# Designing a minibinder for a Dickeya reductase

The surface in question belongs to 3-oxoacyl-[acyl-carrier protein] reductase from Dickeya and spans several strands, their flanking helices and the surrounding loops. The binder is a 69-residue miniprotein. All structures and changes in binding described here are computed, and none has been measured.

Target sequence: MANVSKITTTLHGLVNVIGGGRPCNIRDLDLDDWDFSLALNLTAPFHCLQLALPLLERAKGSVINFSSVAAYTGGAFGPHYASVKSGILGLTRSAARELGPYGIRVNAISPGPVDTEMTHSLPAEVLKKIIDETPLRRMVTTSEIASAVNYFLDEATSTTGQSLVIDGGRFFN

Starting binder: MKFYYNVILVPAKKKKSKKKRKVSPEVIELAKKLQKKFKEIENPEIRIVNDDDDDGVEIPPFEIEEEEE

Each step makes substitutions in the binder and compares the result with the working design, the best so far. At first this is the starting binder, which the model cannot place reliably on the target.

## Step 1

Suppose F3→D/E67→L were present. Would the model make this a poorer binder?

Prediction: No, about as good as before. One loop trades an aromatic ring for an acid, and another an acid for leucine. Neither design settles on the target, so there are no dependable contacts to compare. The starting binder stays.

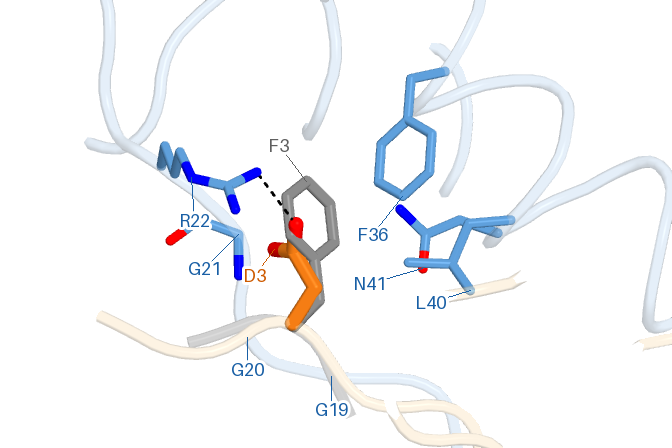
F3→D near target G20, F36 and L40, with the old side chain gray, the new one orange and target residues blue. The close-ups each come from a single predicted structure, whose polar contacts are dashed; the text goes by what most predictions agree on, which may be fewer bonds.

## Step 2

Which direction does predicted affinity move with E65→D/E69→A?

Prediction: It stays roughly put. Shortening one acid and removing another in the binder's tail leaves its placement uncertain. Neither substitution is kept.

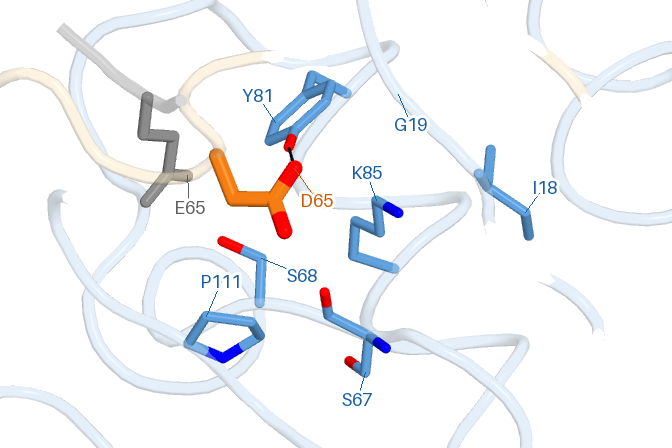
E65→D near target S68, Y81 and K85.

## Step 3

Is the target expected to be bound less tightly after Y5→M/I64→F?

Prediction: No, far more tightly. A credible complex appears. M5, in the binder's strand, lies against target I18 and L40, while F64, in the tail, meets target P113, T119 and L122. Flexible methionine and flat phenylalanine plausibly suit these largely nonpolar patches, though neither can take sole credit. Both enter the working design.

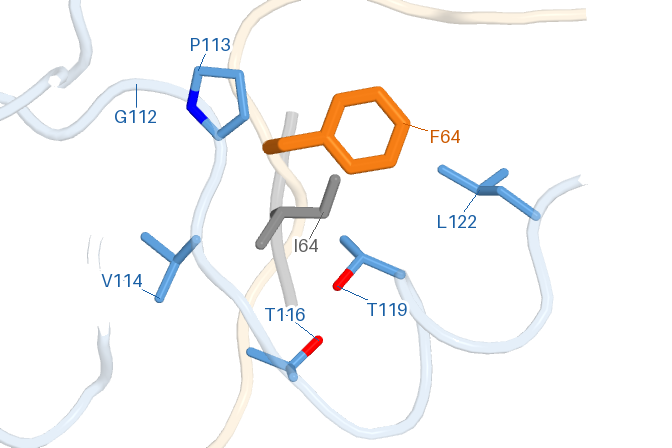
I64→F near target P113, T119 and L122.

## Step 4

Does L9→I/E65→L reduce the binder's modelled hold?

Prediction: Yes, the hold is reduced. Strand position 9 touches target L11 either way. In the tail, E65 grazes target S68, A76, F77 and P111, whereas leucine rests on target F77, M118 and T119. Binder F62 gains target V17, but binder V57 and I59 lose target V149 and I145, so the shifted tail may give up more than it gains. The pair is dropped.

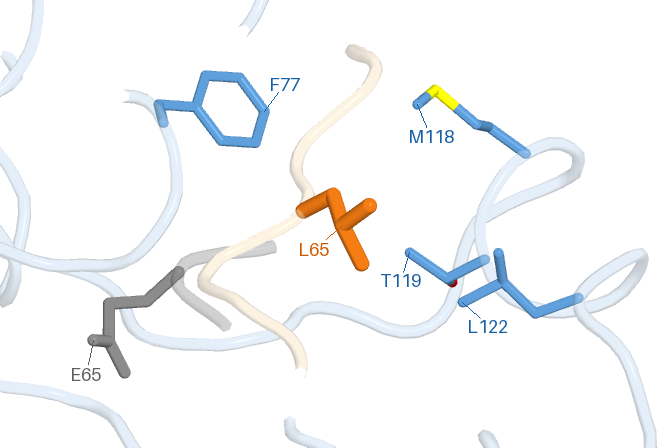
E65→L near target F77, M118 and T119, with the old binder overlaid on the new pose.

## Step 5

Suppose S24→T/E66→I were present. Would predicted binding suffer?

Prediction: No, it improves. Binder E66 sits near the like-charged target E133, while isoleucine contacts target I130, probably replacing repulsion with nonpolar burial. Loop position 24 loosens its contact with target T9. Binder I41 and F62 gain target F36 and V17, and binder V57 loses target V149. Both substitutions are kept, their shares unresolved.

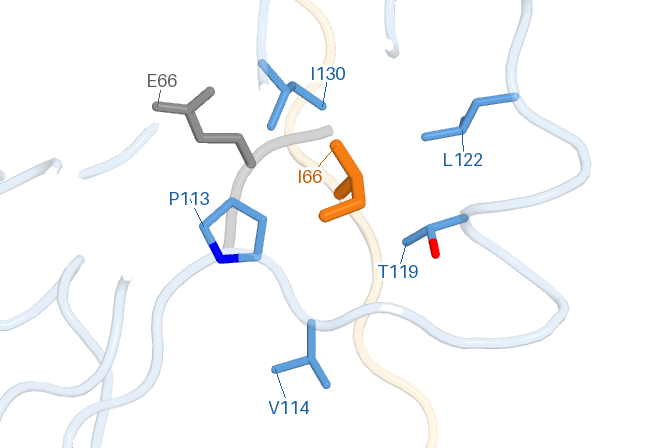
E66→I near target L122 and I130, with the old binder overlaid on the new pose.

## Step 6

Which way does computed affinity move with Y4→K/V10→I?

Prediction: Downward. Binder Y4 covers target V17, I18, G19 and G20, and lysine retains only the backbone hydrogen bond to G19. Binder M1 also loses target Y81. Along the strand, I10 keeps valine's contacts with target H12 and G13 and adds L153, so the missing ring is the likelier cause. Neither is kept.

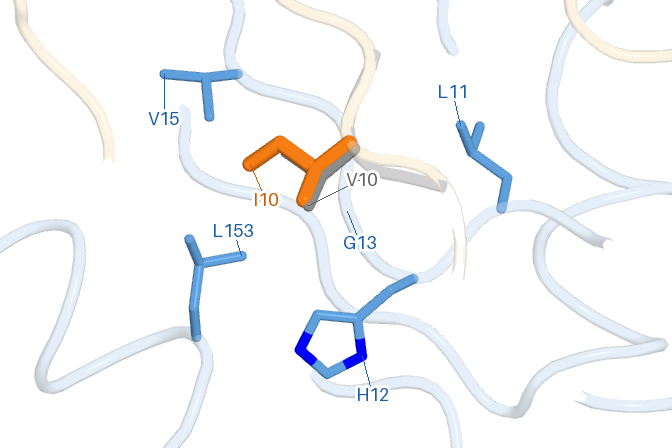
V10→I near target H12, G13 and L153.

## Step 7

Is the target predicted to be held less tightly after N6→D/V10→N?

Prediction: Yes, far less tightly. In the working design, binder N6 forms a backbone hydrogen bond with target V17, and binder V10 does so with target H12 and G13. The variant has no reliable placement. Aspartate and asparagine both favor strands poorly, which may undermine this pairing. The pair is discarded.

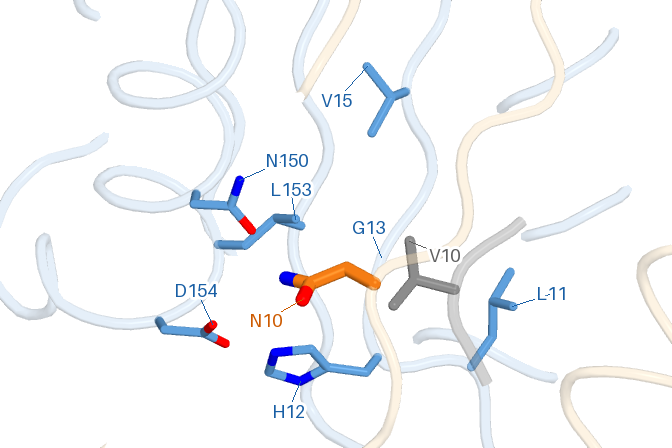
V10→N near target H12, G13 and L153, with the variant overlaid on the earlier design's pose.

## Step 8

Does A12→P/V27→A weaken the expected grip?

Prediction: Yes, greatly. Proline at loop position 12 still touches target T10 but loses alanine's backbone hydrogen bond to it, as might follow from having no amide hydrogen. In the helix, V27 brushes target T9, T10, L11 and L55, while alanine makes no lasting contact. Binder M1 also shifts from target G20, F77 and Y81 to R22. The working design stands.

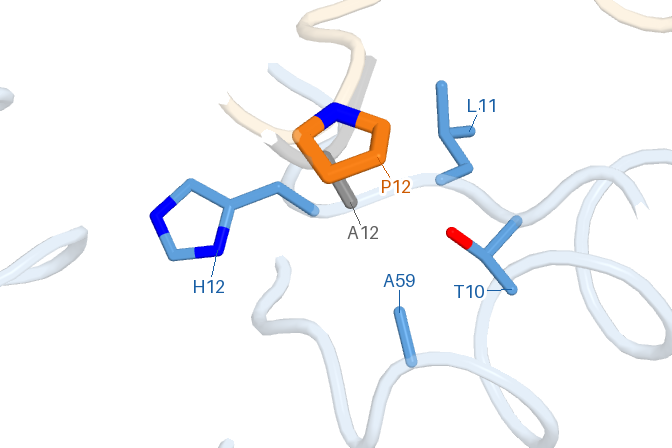
A12→P near target T10, L11 and H12.

## Step 9

Suppose V7→A/I8→K were present. Would the binder be poorer in the model?

Prediction: Yes, much poorer. Binder V7 nestles against target I18 and C48, and binder I8 covers target V15 and hydrogen-bonds to its backbone. The variant cannot be placed reliably, perhaps because it loses adjacent branched, nonpolar side chains that favor a strand. Neither substitution is kept.

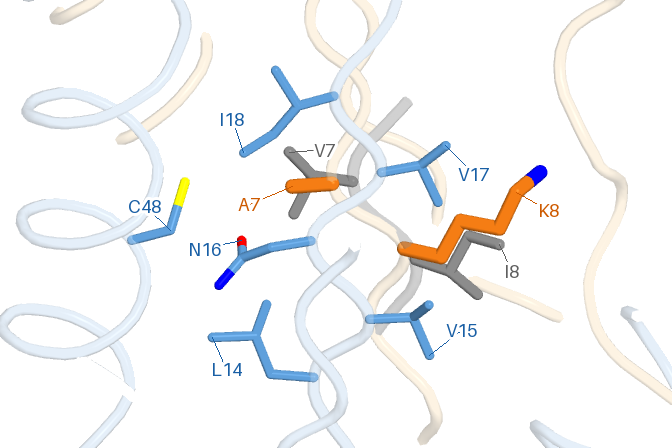
V7→A/I8→K near target V15, I18 and C48.

## Step 10

Where does predicted affinity go with I8→K/V27→M?

Prediction: Sharply downward. The complex again becomes uncertain, this time with binder V7 intact. Lysine beside the nonpolar target V15 is the common suspect, although the longer methionine in the binder's helix may contribute. This pair is also dropped.

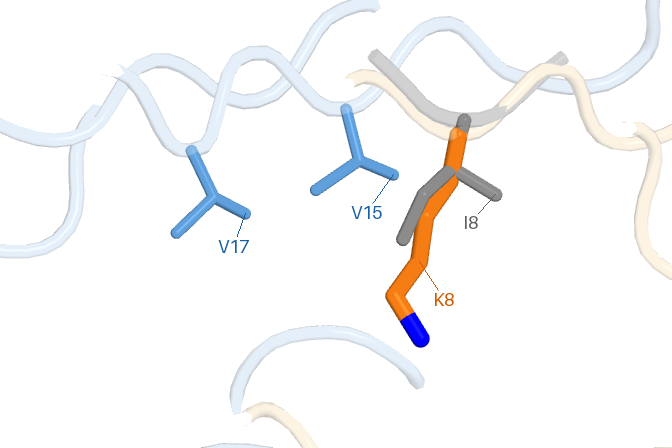
I8→K near target V15 and V17.

## Step 11

Will modelled binding be looser after I8→G/E65→I?

Prediction: Yes, looser. Glycine keeps the backbone hydrogen bond to target V15 but has no side chain to cover it. Binder position 65 gives up target F77 and only skims target P113. Either loss could matter, and the working design is unchanged.

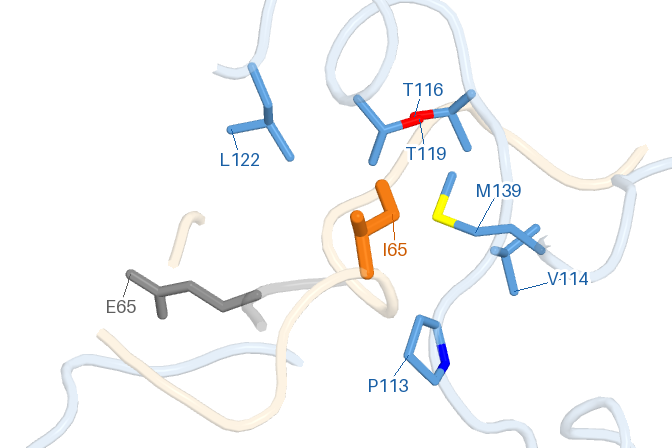
E65→I near target P113, T119 and L122, with the old binder overlaid on the new pose.

## Step 12

Does D55→G/E63→P reduce the computed hold on the target?

Prediction: No, the hold becomes firmer. Both loop acids lightly touch acidic target residues: D55 meets D154, and E63 meets E117 as well as M118. Glycine instead brushes target N150, and proline sits against M118. Relief of charge repulsion may outweigh the packing that binder V10 and A12 lose with target H12 and T10. Both substitutions are carried forward.

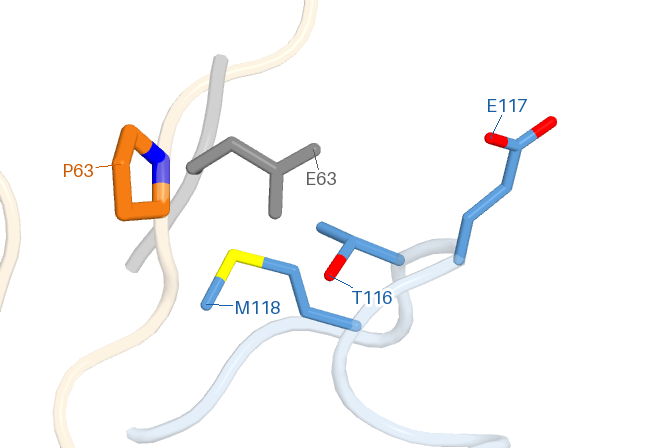
E63→P near target T116, E117 and M118.

## Step 13

Suppose N6→D/F62→Y were present. Would expected binding be poorer?

Prediction: Yes, poorer. Binder F62 fills a nonpolar site formed by target V17, F66, P111, V114 and I145. Tyrosine keeps only V17, and binder F64 loses target P113, T119 and L122, suggesting that the hydroxyl fits badly and displaces the tail. Binder D6 retains its backbone bond to target V17, which hints that V10→N mattered in step 7. Neither substitution is adopted.

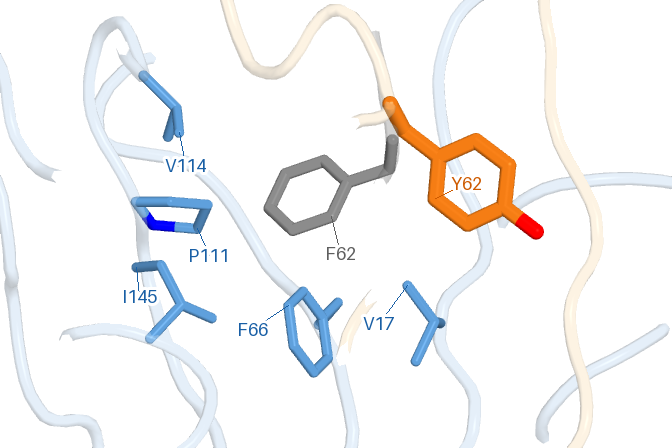
F62→Y near target V17, F66, P111, V114 and I145.

## Step 14

Which direction does modelled affinity take with I8→R/T24→N?

Prediction: Steeply downward. Arginine preserves both kinds of contact with target V15, while loop position 24 goes from resting on target T10 to grazing T8, T9 and T10. Binder V7 loses target C48, but other contacts form, so the contacts do not explain so large a fall. Charge at position 8 is again a suspect. The pair is dropped.

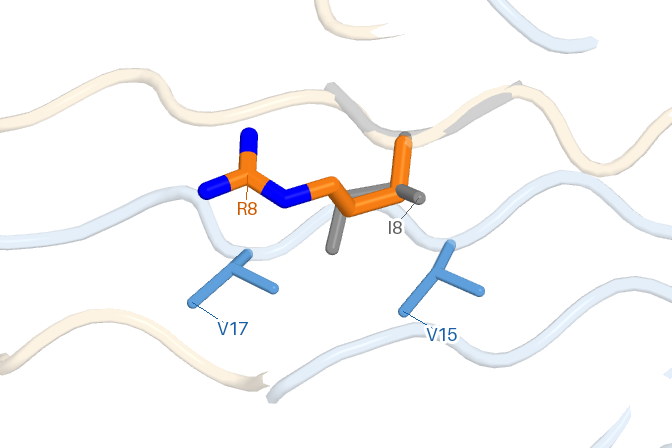
I8→R near target V15 and V17.

## Step 15

Is the target expected to be bound less tightly after F3→E/V7→I?

Prediction: No, about equally tightly. Glutamate in the opening loop loses target G20 but keeps phenylalanine's contacts with G21, F36 and L40. Binder I7 keeps target C48 but loses I18. These modest changes seem tolerated, but bring no clear gain and are not kept.

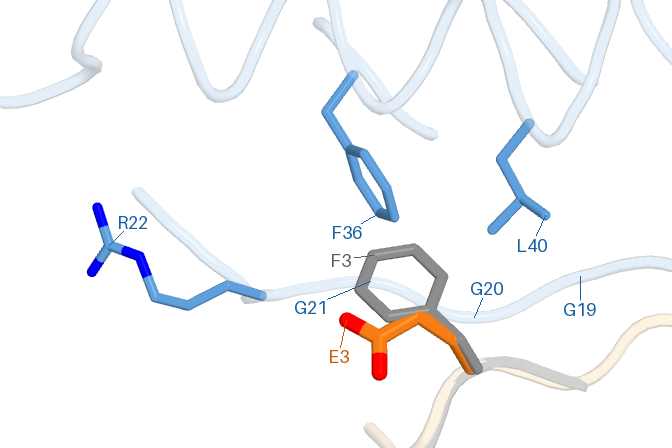
F3→E near target G21, F36 and L40.

## Step 16

Does L34→M/F64→E loosen the predicted hold?

Prediction: No, it is essentially unaffected. Methionine in the helix matches leucine's contacts with target C48 and L51. Glutamate at 64 keeps target V114 and T119 but loses P113 and L122. Despite step 3, the ring at 64 appears dispensable in this background. The working design stays.

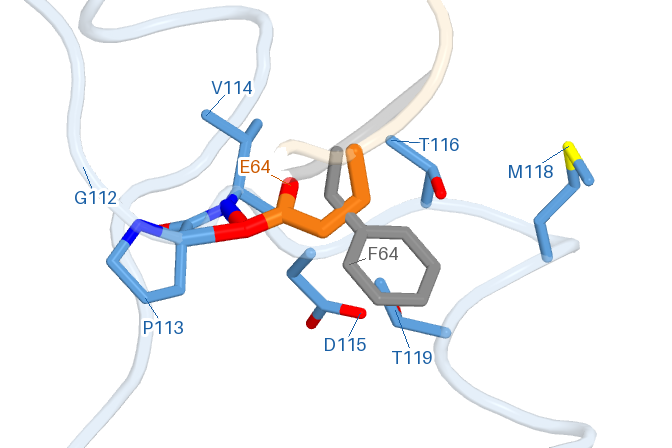
F64→E near target P113, V114 and T119.

## What this target wants

The best design comes from step 12 and is predicted to bind far better than the start. It carries Y5→M/S24→T/D55→G/E63→P/I64→F/E66→I.

Final binder: MKFYMNVILVPAKKKKSKKKRKVTPEVIELAKKLQKKFKEIENPEIRIVNDDDDGGVEIPPFPFEIEEE

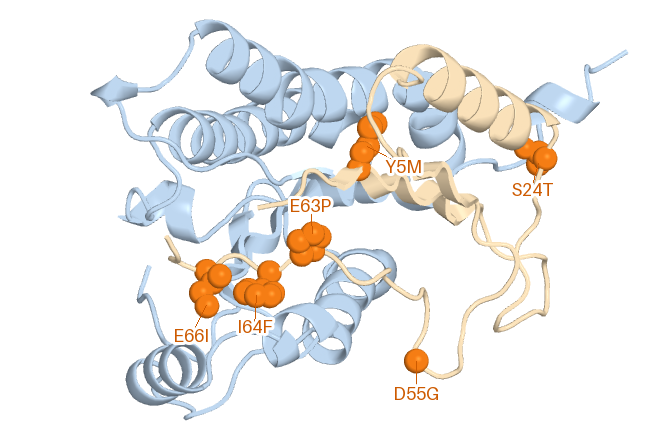
The final complex, with the target pale blue, the binder pale orange and side chains that differ from the start as orange spheres.

The predictions favor a binder strand whose positions 4, 6, 8 and 10 form backbone hydrogen bonds along target H12 to G19. Its favored side chains are aromatic at 4, methionine at 5, and branched and nonpolar at 7, 8 and 10. Position 12 extends the bonding to target T10.

In the modelled helix, binder L30, L34 and F38 cover the nonpolar face around target A44, C48, L51 and L55, and binder E26 forms a salt bridge with target R58. In the tail, the predictions favor phenylalanine at 62, proline at 63, isoleucine at 66 and glutamate at 65, which hydrogen-bonds to target S68 and Y81. Positions 3 and 64 appear more forgiving.

The predictions argue against charge or glycine at 8, lysine at 4, asparagine at 10, proline at 12, tyrosine at 62, nonpolar replacements at 65, and acids near target E117, E133 and D154. Because the substitutions come in pairs, each of these preferences remains an inference.